# Shaping an antibody against a DUF4926 protein

The target is a bacterial DUF4926 domain-containing protein, possibly one domain of a longer chain.

Target sequence: MMCELDRVVLVRDLPEHGLEAGDVGTVVHVYGEGEGYEVEFVGGEGETVAVITLGPEDIRPMRF

Its binding site combines strands and loops, with charged residues around a hydrophobic patch. The binder is an antibody Fv with heavy (HC) and light (LC) variable domains.

Starting design: VH: QVQLVQSGAEVKKPGASVKVSCKASGYTFSKYATHWVRQAPGQGLEWMGYIDLKYDELKYNEKFRGKATMTSDTSASTAYMELSSLRSDDTAVYYCARHNVVTAAMDYWGQGTTVTVSS VL: DIVMTQSPSTLSASVGDRVTITCKASQDIDDALAWYQQKPGKAPKLLISDADTLQSGVPSRFSGSGSGTEFTLTISSLQPDDFATYFCQQSEGLPLTFGQGTKLEIK

A model of the two together, with the target as the first chain:
Amino acid sequence: MMCELDRVVLVRDLPEHGLEAGDVGTVVHVYGEGEGYEVEFVGGEGETVAVITLGPEDIRPMRF
Amino acid sequence: QVQLVQSGAEVKKPGASVKVSCKASGYTFSKYATHWVRQAPGQGLEWMGYIDLKYDELKYNEKFRGKATMTSDTSASTAYMELSSLRSDDTAVYYCARHNVVTAAMDYWGQGTTVTVSS
Amino acid sequence: DIVMTQSPSTLSASVGDRVTITCKASQDIDDALAWYQQKPGKAPKLLISDADTLQSGVPSRFSGSGSGTEFTLTISSLQPDDFATYFCQQSEGLPLTFGQGTKLEIK
């Protein structure tokens, strides 16, 4: 389960939001016991691209 | 296709410096982090650090802080690693590798650059 | 630092054998483990990510398993192309660390 302020990686494209697999976001809210996540995605210049509600299957924890 | 091409082999004397290049093609260089990994003769693999241009991150293995300096040139799609104050135990093959955040692994590697330090 | 210990260091086997290489982590790394194959004079090649996810283009005779501190790489029927050195690598924590390698040799 991911927690608030965790960095996460999108594992599929979201073309309706201009996002693609590999884009990194930050969990800003956890719904329930991890049934959903509110995730903020920023661009390479630090601008907010989107804040999206995603399921656990859409993201993974960021690892190096 | 994804490719990382490194600069050629180097022979150096102790105390010198060397700068290894790693030119990327087949992907948007600025969207991926680049790792540096070394392999001493007959030895295993040792992670040196990575540079991530998209999120402006630079992480060193503390063992190599002060020895290695990693930089990049986005306009040339090229990562660099400079080794300073070379010693004989810096003799190794140095690899660059692309970080794939989706698989959390080093999915493509350069061919390696042999640096030999001898008196 | 998270220490990754592979066993055996050297494994002799014949074509057609089933071989298993193990990797132990000094602390829980969940499933944050990759396996690489390296042939002499060549860069490592990624085989498996996340302990058990086979990379595109890697033959299905390769498989990975494990979580926590113990992991295995299995080759179900060894082929001539599989004689190489294999490395595990953890990505749970910095610095990233590799196992010392397992050299798989022809018997």

The target's strands contribute Arg7, Val9, Leu10, Gly22, Asp23, Val24 and Arg60, and its loops add Val11, Glu20, Ala21, Met62, Arg63 and Phe64. Binder residues carry HC or LC, and unlabelled residues belong to the target. Numbering runs sequentially along each chain, without an antibody scheme.

All structures and binding outcomes here are computed predictions, not measurements. Each variant is built on, and compared with, the best design so far, called the incumbent.

## Around target Arg60, Arg63 and Phe64

Q: LC Asp50 forms salt bridges with Arg60 and Arg63. Does lysine in its place make a better binder?

A: No, it is predicted to be a poorer one. The model cannot place this variant reliably. A positive side chain facing two arginines probably turns attraction into repulsion.

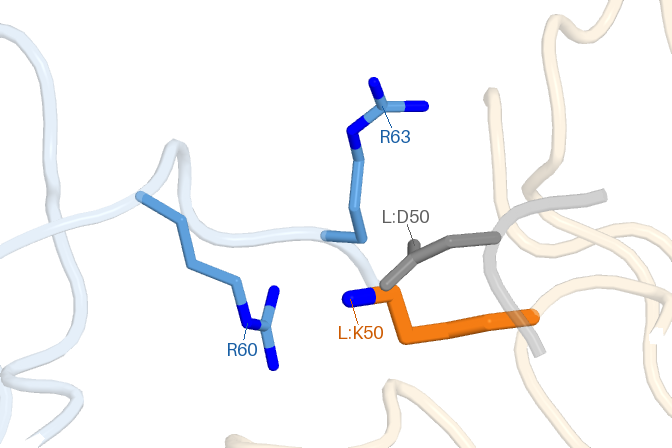
Lysine (orange) in place of LC Asp50 (gray), with target Arg60 and Arg63 (blue). Dashes in these pictures mark polar contacts in a single prediction; the description keeps to bonds found in a majority of the models.

Q: HC Tyr50 rests against Phe64. Does a variant with threonine there outperform the incumbent?

A: No, they are predicted to perform alike. Threonine still meets Phe64, and HC Lys59 joins it, so the tyrosine ring seems dispensable.

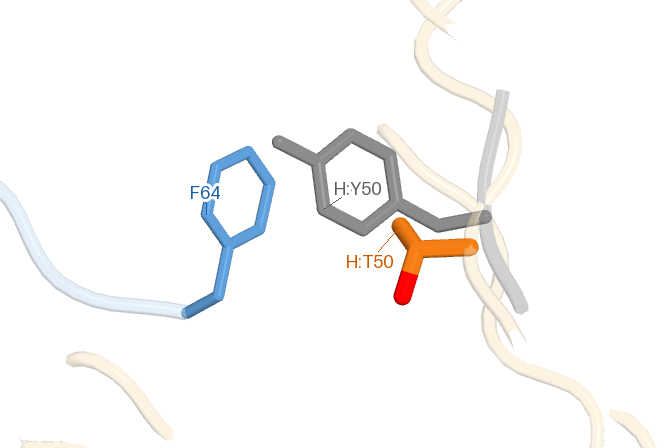
Threonine in place of HC Tyr50, with target Phe64.

Q: HC Glu57 pairs with Arg7, while HC Val102 lies against Val11 and Ala21 and hydrogen-bonds through its backbone to Arg60. What is the verdict on aspartate in place of each?

A: Unfavorable: weaker predicted binding. No dependable bound structure emerges, and this pair alone cannot show which swap is responsible.

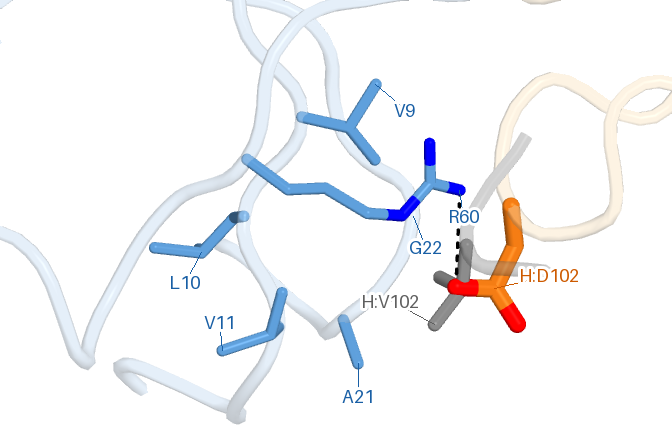
Aspartate in place of HC Val102, with target Val11, Ala21 and Arg60.

Q: HC His99 touches Phe64 and hydrogen-bonds to the backbone of Arg63, whose side chain pairs with LC Asp30. Does methionine in place of HC His99, with glutamine in place of LC Asp30, hurt binding?

A: No, modelled binding is essentially unchanged. Methionine keeps only the Phe64 contact, and glutamine just grazes Arg63. The lost polar contacts may be worth little here, or the swaps may offset each other.

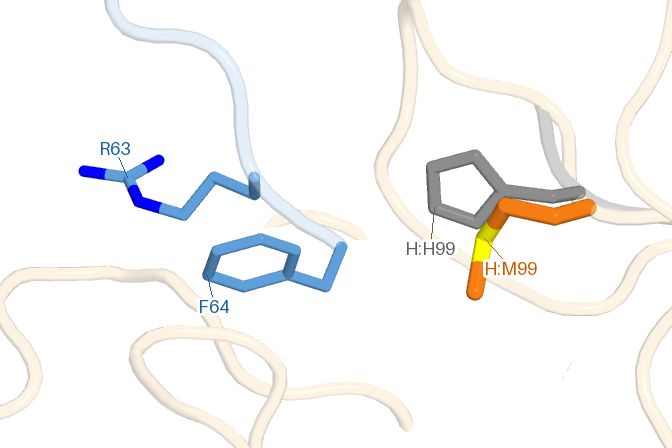
Methionine in place of HC His99, with target Arg63 and Phe64.

## The hydrophobic patch and its borders

Q: HC Val102 sits against Val11 and Ala21. Does aspartate in its place, with no other swap, make a better binder?

A: No, the prediction is a poorer binder, again without a reliable pose. This swap is harmful by itself, probably because burying a charge against nonpolar residues is costly.

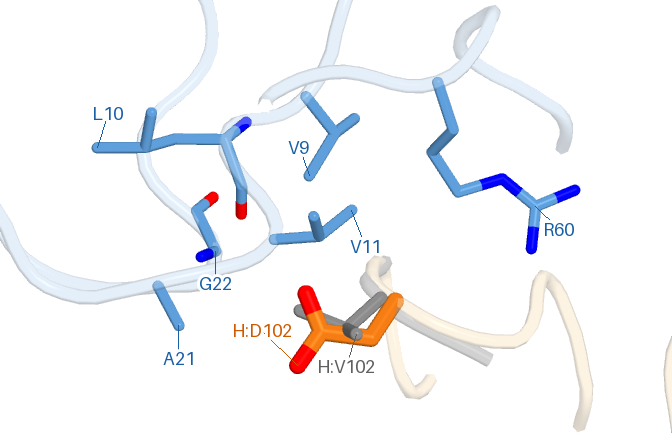
Aspartate in place of HC Val102, overlaid on the incumbent's pose, with target Val11, Ala21 and Arg60.

Q: HC Tyr55 leans on Val24 and hydrogen-bonds to its backbone. Does arginine in place of HC Tyr55 outperform the incumbent?

A: Yes, it outperforms in the prediction and becomes the incumbent. Arginine bonds to the Gly22 backbone and lies along Val24 and Met62. HC Lys54 gains a Glu20 salt bridge and packing against Asp23, and LC Ser91 gains a backbone hydrogen bond with Phe64. Meanwhile, HC Tyr50 eases off Phe64 and HC His99 loses its Arg63 bond. A long, flexible side chain may let the whole interface settle differently.

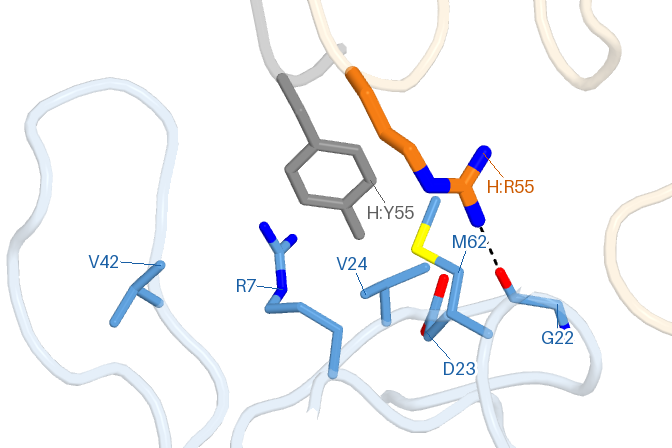
Arginine in place of HC Tyr55, with target Gly22, Val24 and Met62.

Q: LC Asp30 forms a salt bridge with Arg63. What is the verdict on alanine in its place?

A: Indifferent: no real change in computed binding. Alanine hardly reaches Arg63, but nearby acids such as LC Asp31 may suffice.

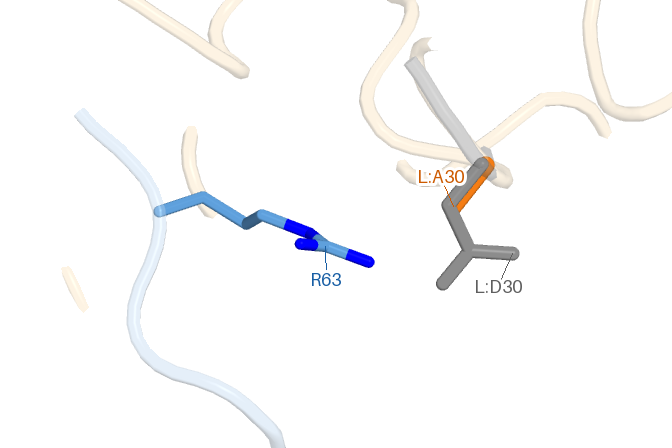
Alanine in place of LC Asp30, with target Arg63.

Q: HC Tyr50 now only brushes Phe64, while HC Arg55 contacts Gly22, Val24 and Met62. Does phenylalanine in place of HC Tyr50, with glycine in place of HC Arg55, hurt?

A: Yes, it hurts predicted binding. Phenylalanine settles against Phe64, but glycine makes no lasting contact, and the recent gains at HC Lys54 and LC Ser91 disappear. Losing arginine is the likelier cause, though neither swap is isolated.

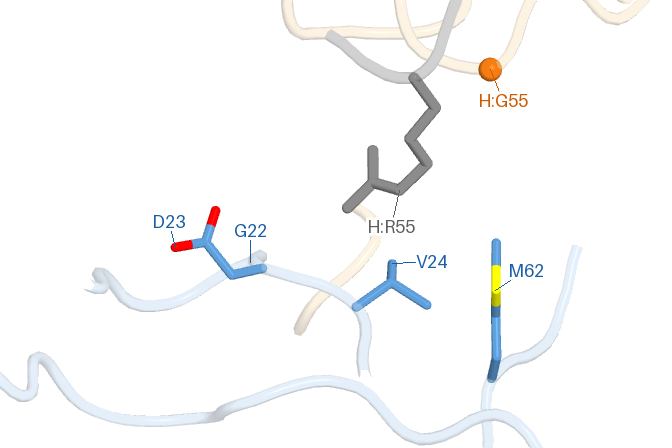
Glycine in place of HC Arg55, with target Gly22, Val24 and Met62.

## CDR-H3 and the target's tail

Q: HC His99 contacts Phe64 and bonds to its backbone, while HC Val101 covers Val9 and Gly22. Does tyrosine in place of HC His99, with isoleucine in place of HC Val101, make a better binder?

A: Yes, it is predicted to be far better, and both swaps enter the incumbent. Tyrosine stays against Phe64 and bonds to the backbones of both Arg63 and Phe64. Isoleucine adds Met62 to valine's contacts, although HC Lys54 loses its packing against Asp23. The larger side chains probably fill the interface more fully, but their shares cannot be separated.

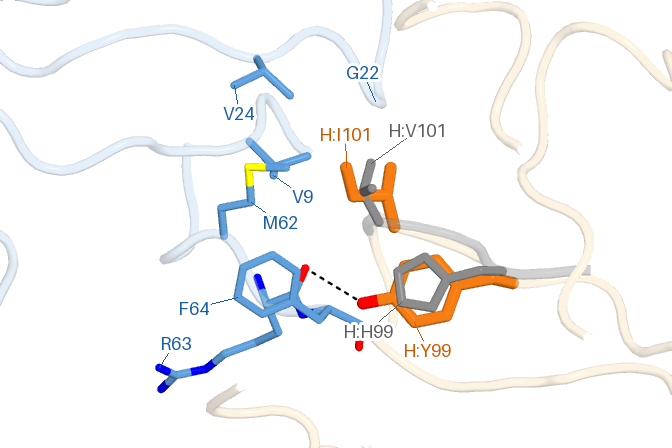
Tyrosine in place of HC His99 and isoleucine in place of HC Val101, with target Val9, Met62, Arg63 and Phe64.

Q: HC Tyr99 holds Arg63 and Phe64, and HC Val102 meets Val11, Ala21 and Arg60. Does histidine in place of HC Tyr99, with threonine in place of HC Val102, outperform the incumbent?

A: No, it is predicted to underperform by a wide margin. Histidine loses the Arg63 bond, threonine keeps valine's contacts, and HC Lys54 moves against Gly22 and Asp23. Both the missing bond and a hydroxyl in a nonpolar spot could contribute.

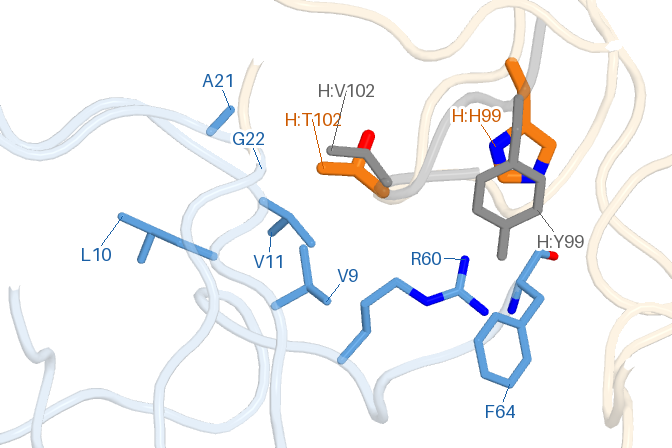
Histidine in place of HC Tyr99 and threonine in place of HC Val102, with target Val11, Ala21, Arg60 and Phe64.

Q: In the incumbent, LC Asp50 pairs with Arg60. What is the verdict on tryptophan in its place?

A: Unfavorable: weaker modelled binding. The ring lies against Arg60 and Arg63, but the salt bridge goes, as do the links from HC Val102 to Arg60 and LC Asp31 to Arg63. Bulk seems a poor substitute for negative charge here.

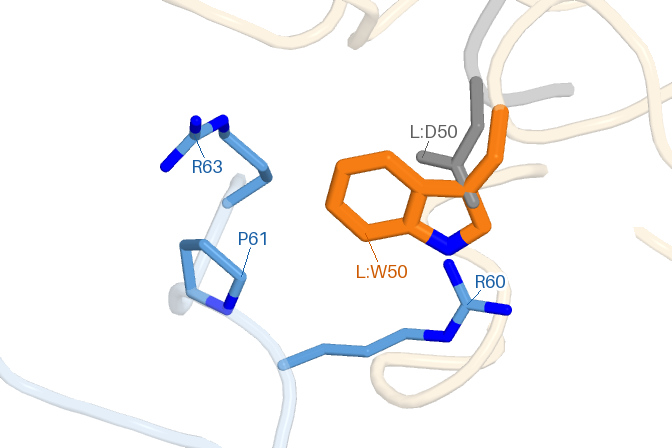
Tryptophan in place of LC Asp50, with target Arg60, Pro61 and Arg63.

Q: HC Tyr50 grazes Phe64, while HC Tyr99 bonds to the tail's backbone. Does asparagine in place of HC Tyr50, with glutamine in place of HC Tyr99, hurt?

A: Yes, predicted binding suffers greatly. Asparagine has no stable contact, and glutamine scarcely reaches Phe64. HC Ile101 also lets go of Val9 and Met62, and HC Val102 of Ala21, suggesting that one or both rings help seat CDR-H3.

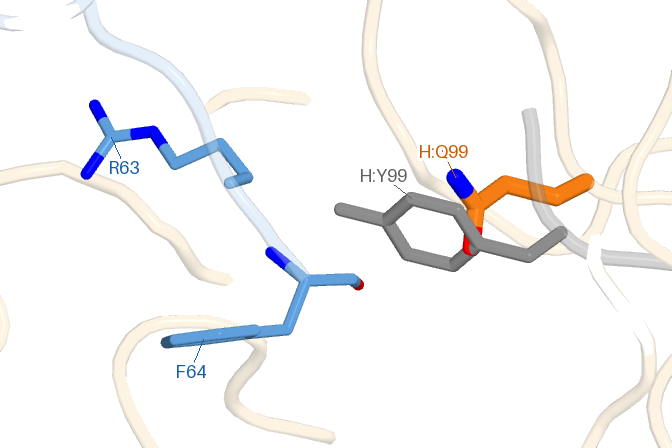
Glutamine in place of HC Tyr99, with target Arg63 and Phe64.

## The acidic edge at target Glu20 and Asp23

Q: HC Lys54 pairs with Asp23, and HC Arg55 contacts Gly22 and Val24. Does tyrosine in place of HC Lys54, with histidine in place of HC Arg55, make a better binder?

A: No, a poorer binder is expected. Tyrosine hydrogen-bonds to Glu20 and Asp23 and rests on Glu20, while histidine preserves arginine's contacts. Giving up positive charge beside these acids may explain the drop.

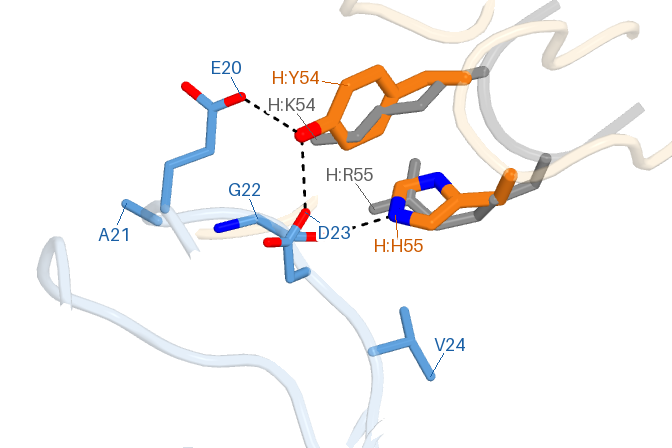
Tyrosine in place of HC Lys54 and histidine in place of HC Arg55, with target Glu20, Gly22, Asp23 and Val24.

Q: Salt bridges join HC Lys31 to Glu20 and LC Glu92 to Arg63. Does arginine in place of HC Lys31, with alanine in place of LC Glu92, outperform the incumbent?

A: No, it underperforms in the model. Arginine keeps the Glu20 bridge, but alanine merely brushes Phe64, and HC Tyr99 loses its Arg63 bond. A looser hold on Arg63 is a plausible cause, though either swap may contribute.

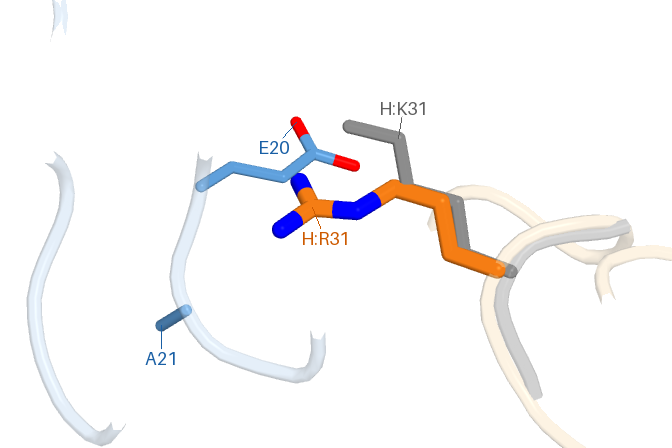
Arginine in place of HC Lys31, with target Glu20 and Ala21.

## The pocket around target Phe64

Q: HC Tyr99 and LC Leu96 both press on Phe64. What is the verdict on leucine in place of HC Tyr99, with methionine in place of LC Leu96?

A: Strongly unfavorable: much weaker predicted binding. Both new residues touch Phe64, joined by HC His35, HC Tyr50 and HC Ala104. However, tyrosine's hydrogen bonds vanish, HC Ile101 leaves Met62, and Arg63 loses its HC Ala104 contact and LC Asp30 bridge. Extra packing around Phe64 apparently does not compensate.

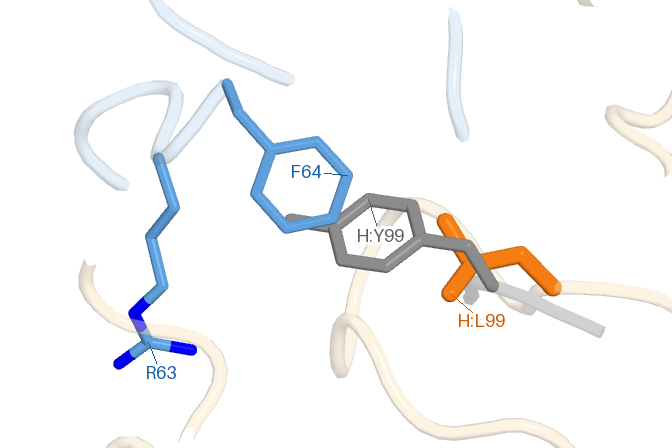
Leucine in place of HC Tyr99, with target Arg63 and Phe64.

Q: LC Gly93 only skims Phe64. Does alanine in its place hurt?

A: No, computed binding is essentially unchanged. Alanine also just skims Phe64, so its methyl group seems to add little.

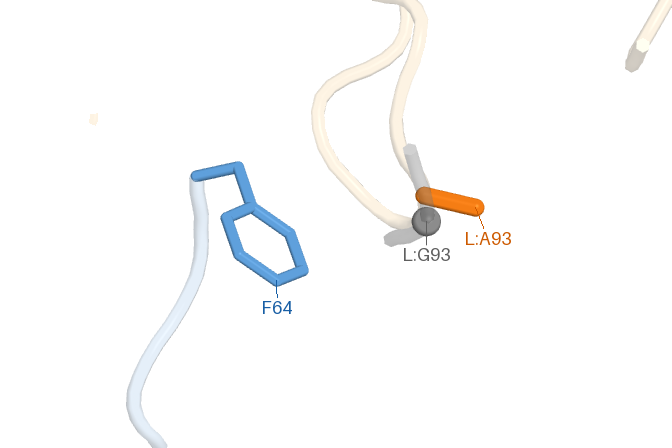
Alanine in place of LC Gly93, with target Phe64.

Q: HC Arg55 contacts Gly22 and Val24, and LC Ser91 shares a backbone hydrogen bond with Phe64. Does lysine in place of HC Arg55, with isoleucine in place of LC Ser91, make a better binder?

A: Yes, it is predicted to be better, and both swaps are kept. Lysine only grazes Arg7, Met62 and Phe64, while isoleucine, HC His35 and HC Tyr50 close around Phe64. HC Tyr99 loses its hydrogen bonds to the tail, and HC Ala104 leaves Arg63. Better burial of Phe64 may outweigh these losses, though neither swap is tested alone. The result also suggests that HC Tyr99 offers more than hydrogen bonds.

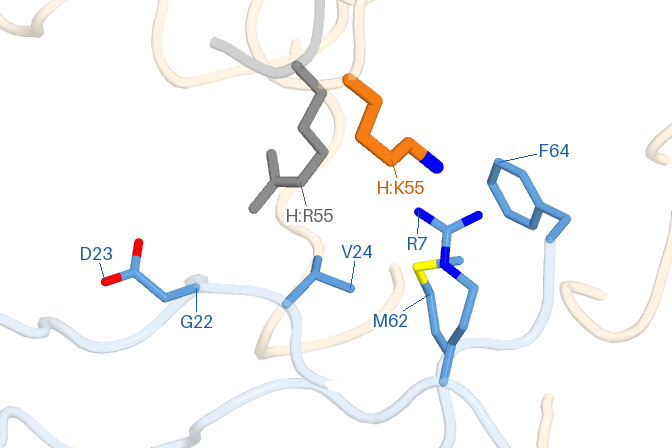
Lysine in place of HC Arg55, with target Arg7, Gly22, Val24, Met62 and Phe64.

## The whole interface

This variant is the overall best and is predicted to bind far better than the start. It differs by HC Lys55, HC Tyr99, HC Ile101 and LC Ile91.

Final design: VH: QVQLVQSGAEVKKPGASVKVSCKASGYTFSKYATHWVRQAPGQGLEWMGYIDLKKDELKYNEKFRGKATMTSDTSASTAYMELSSLRSDDTAVYYCARYNIVTAAMDYWGQGTTVTVSS VL: DIVMTQSPSTLSASVGDRVTITCKASQDIDDALAWYQQKPGKAPKLLISDADTLQSGVPSRFSGSGSGTEFTLTISSLQPDDFATYFCQQIEGLPLTFGQGTKLEIK

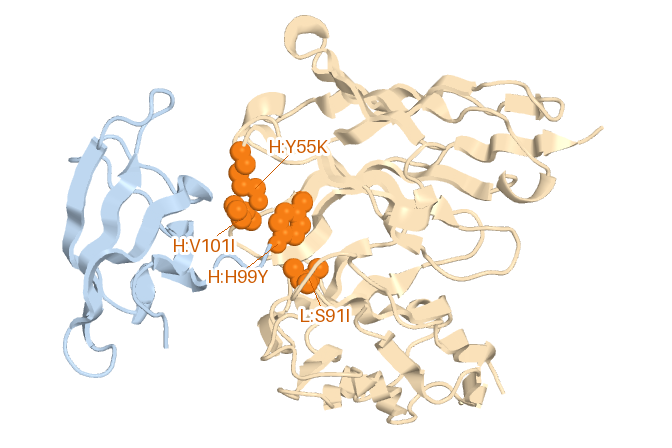
The final complex, with the target pale blue, the binder pale orange and side chains that differ from the start as orange spheres.

The predictions favor a hydrophobic center. Phe64 is enclosed by HC His35, HC Tyr50, HC Tyr99, LC Ile91, LC Leu94 and LC Leu96, while branched, nonpolar HC Ile101 and HC Val102 cover Val9, Val11, Ala21, Gly22 and Met62. Tyrosine looks preferred at HC 99: every variant that removes it fares far worse, although each carries a second swap.

Around that center, they favor complementary charges. HC Lys31 and HC Lys54 face Glu20 and Asp23, LC Asp50 faces Arg60, and LC Asp31 and LC Glu92 face Arg63. A flexible, positive side chain appears to suit HC 55, while HC 50, LC 30 and LC 93 tolerate some change.

The predictions argue against an acid at HC 102, a positive or bulky residue at LC 50, and combinations that remove HC Tyr99 or the positive charges at HC 54 and HC 55.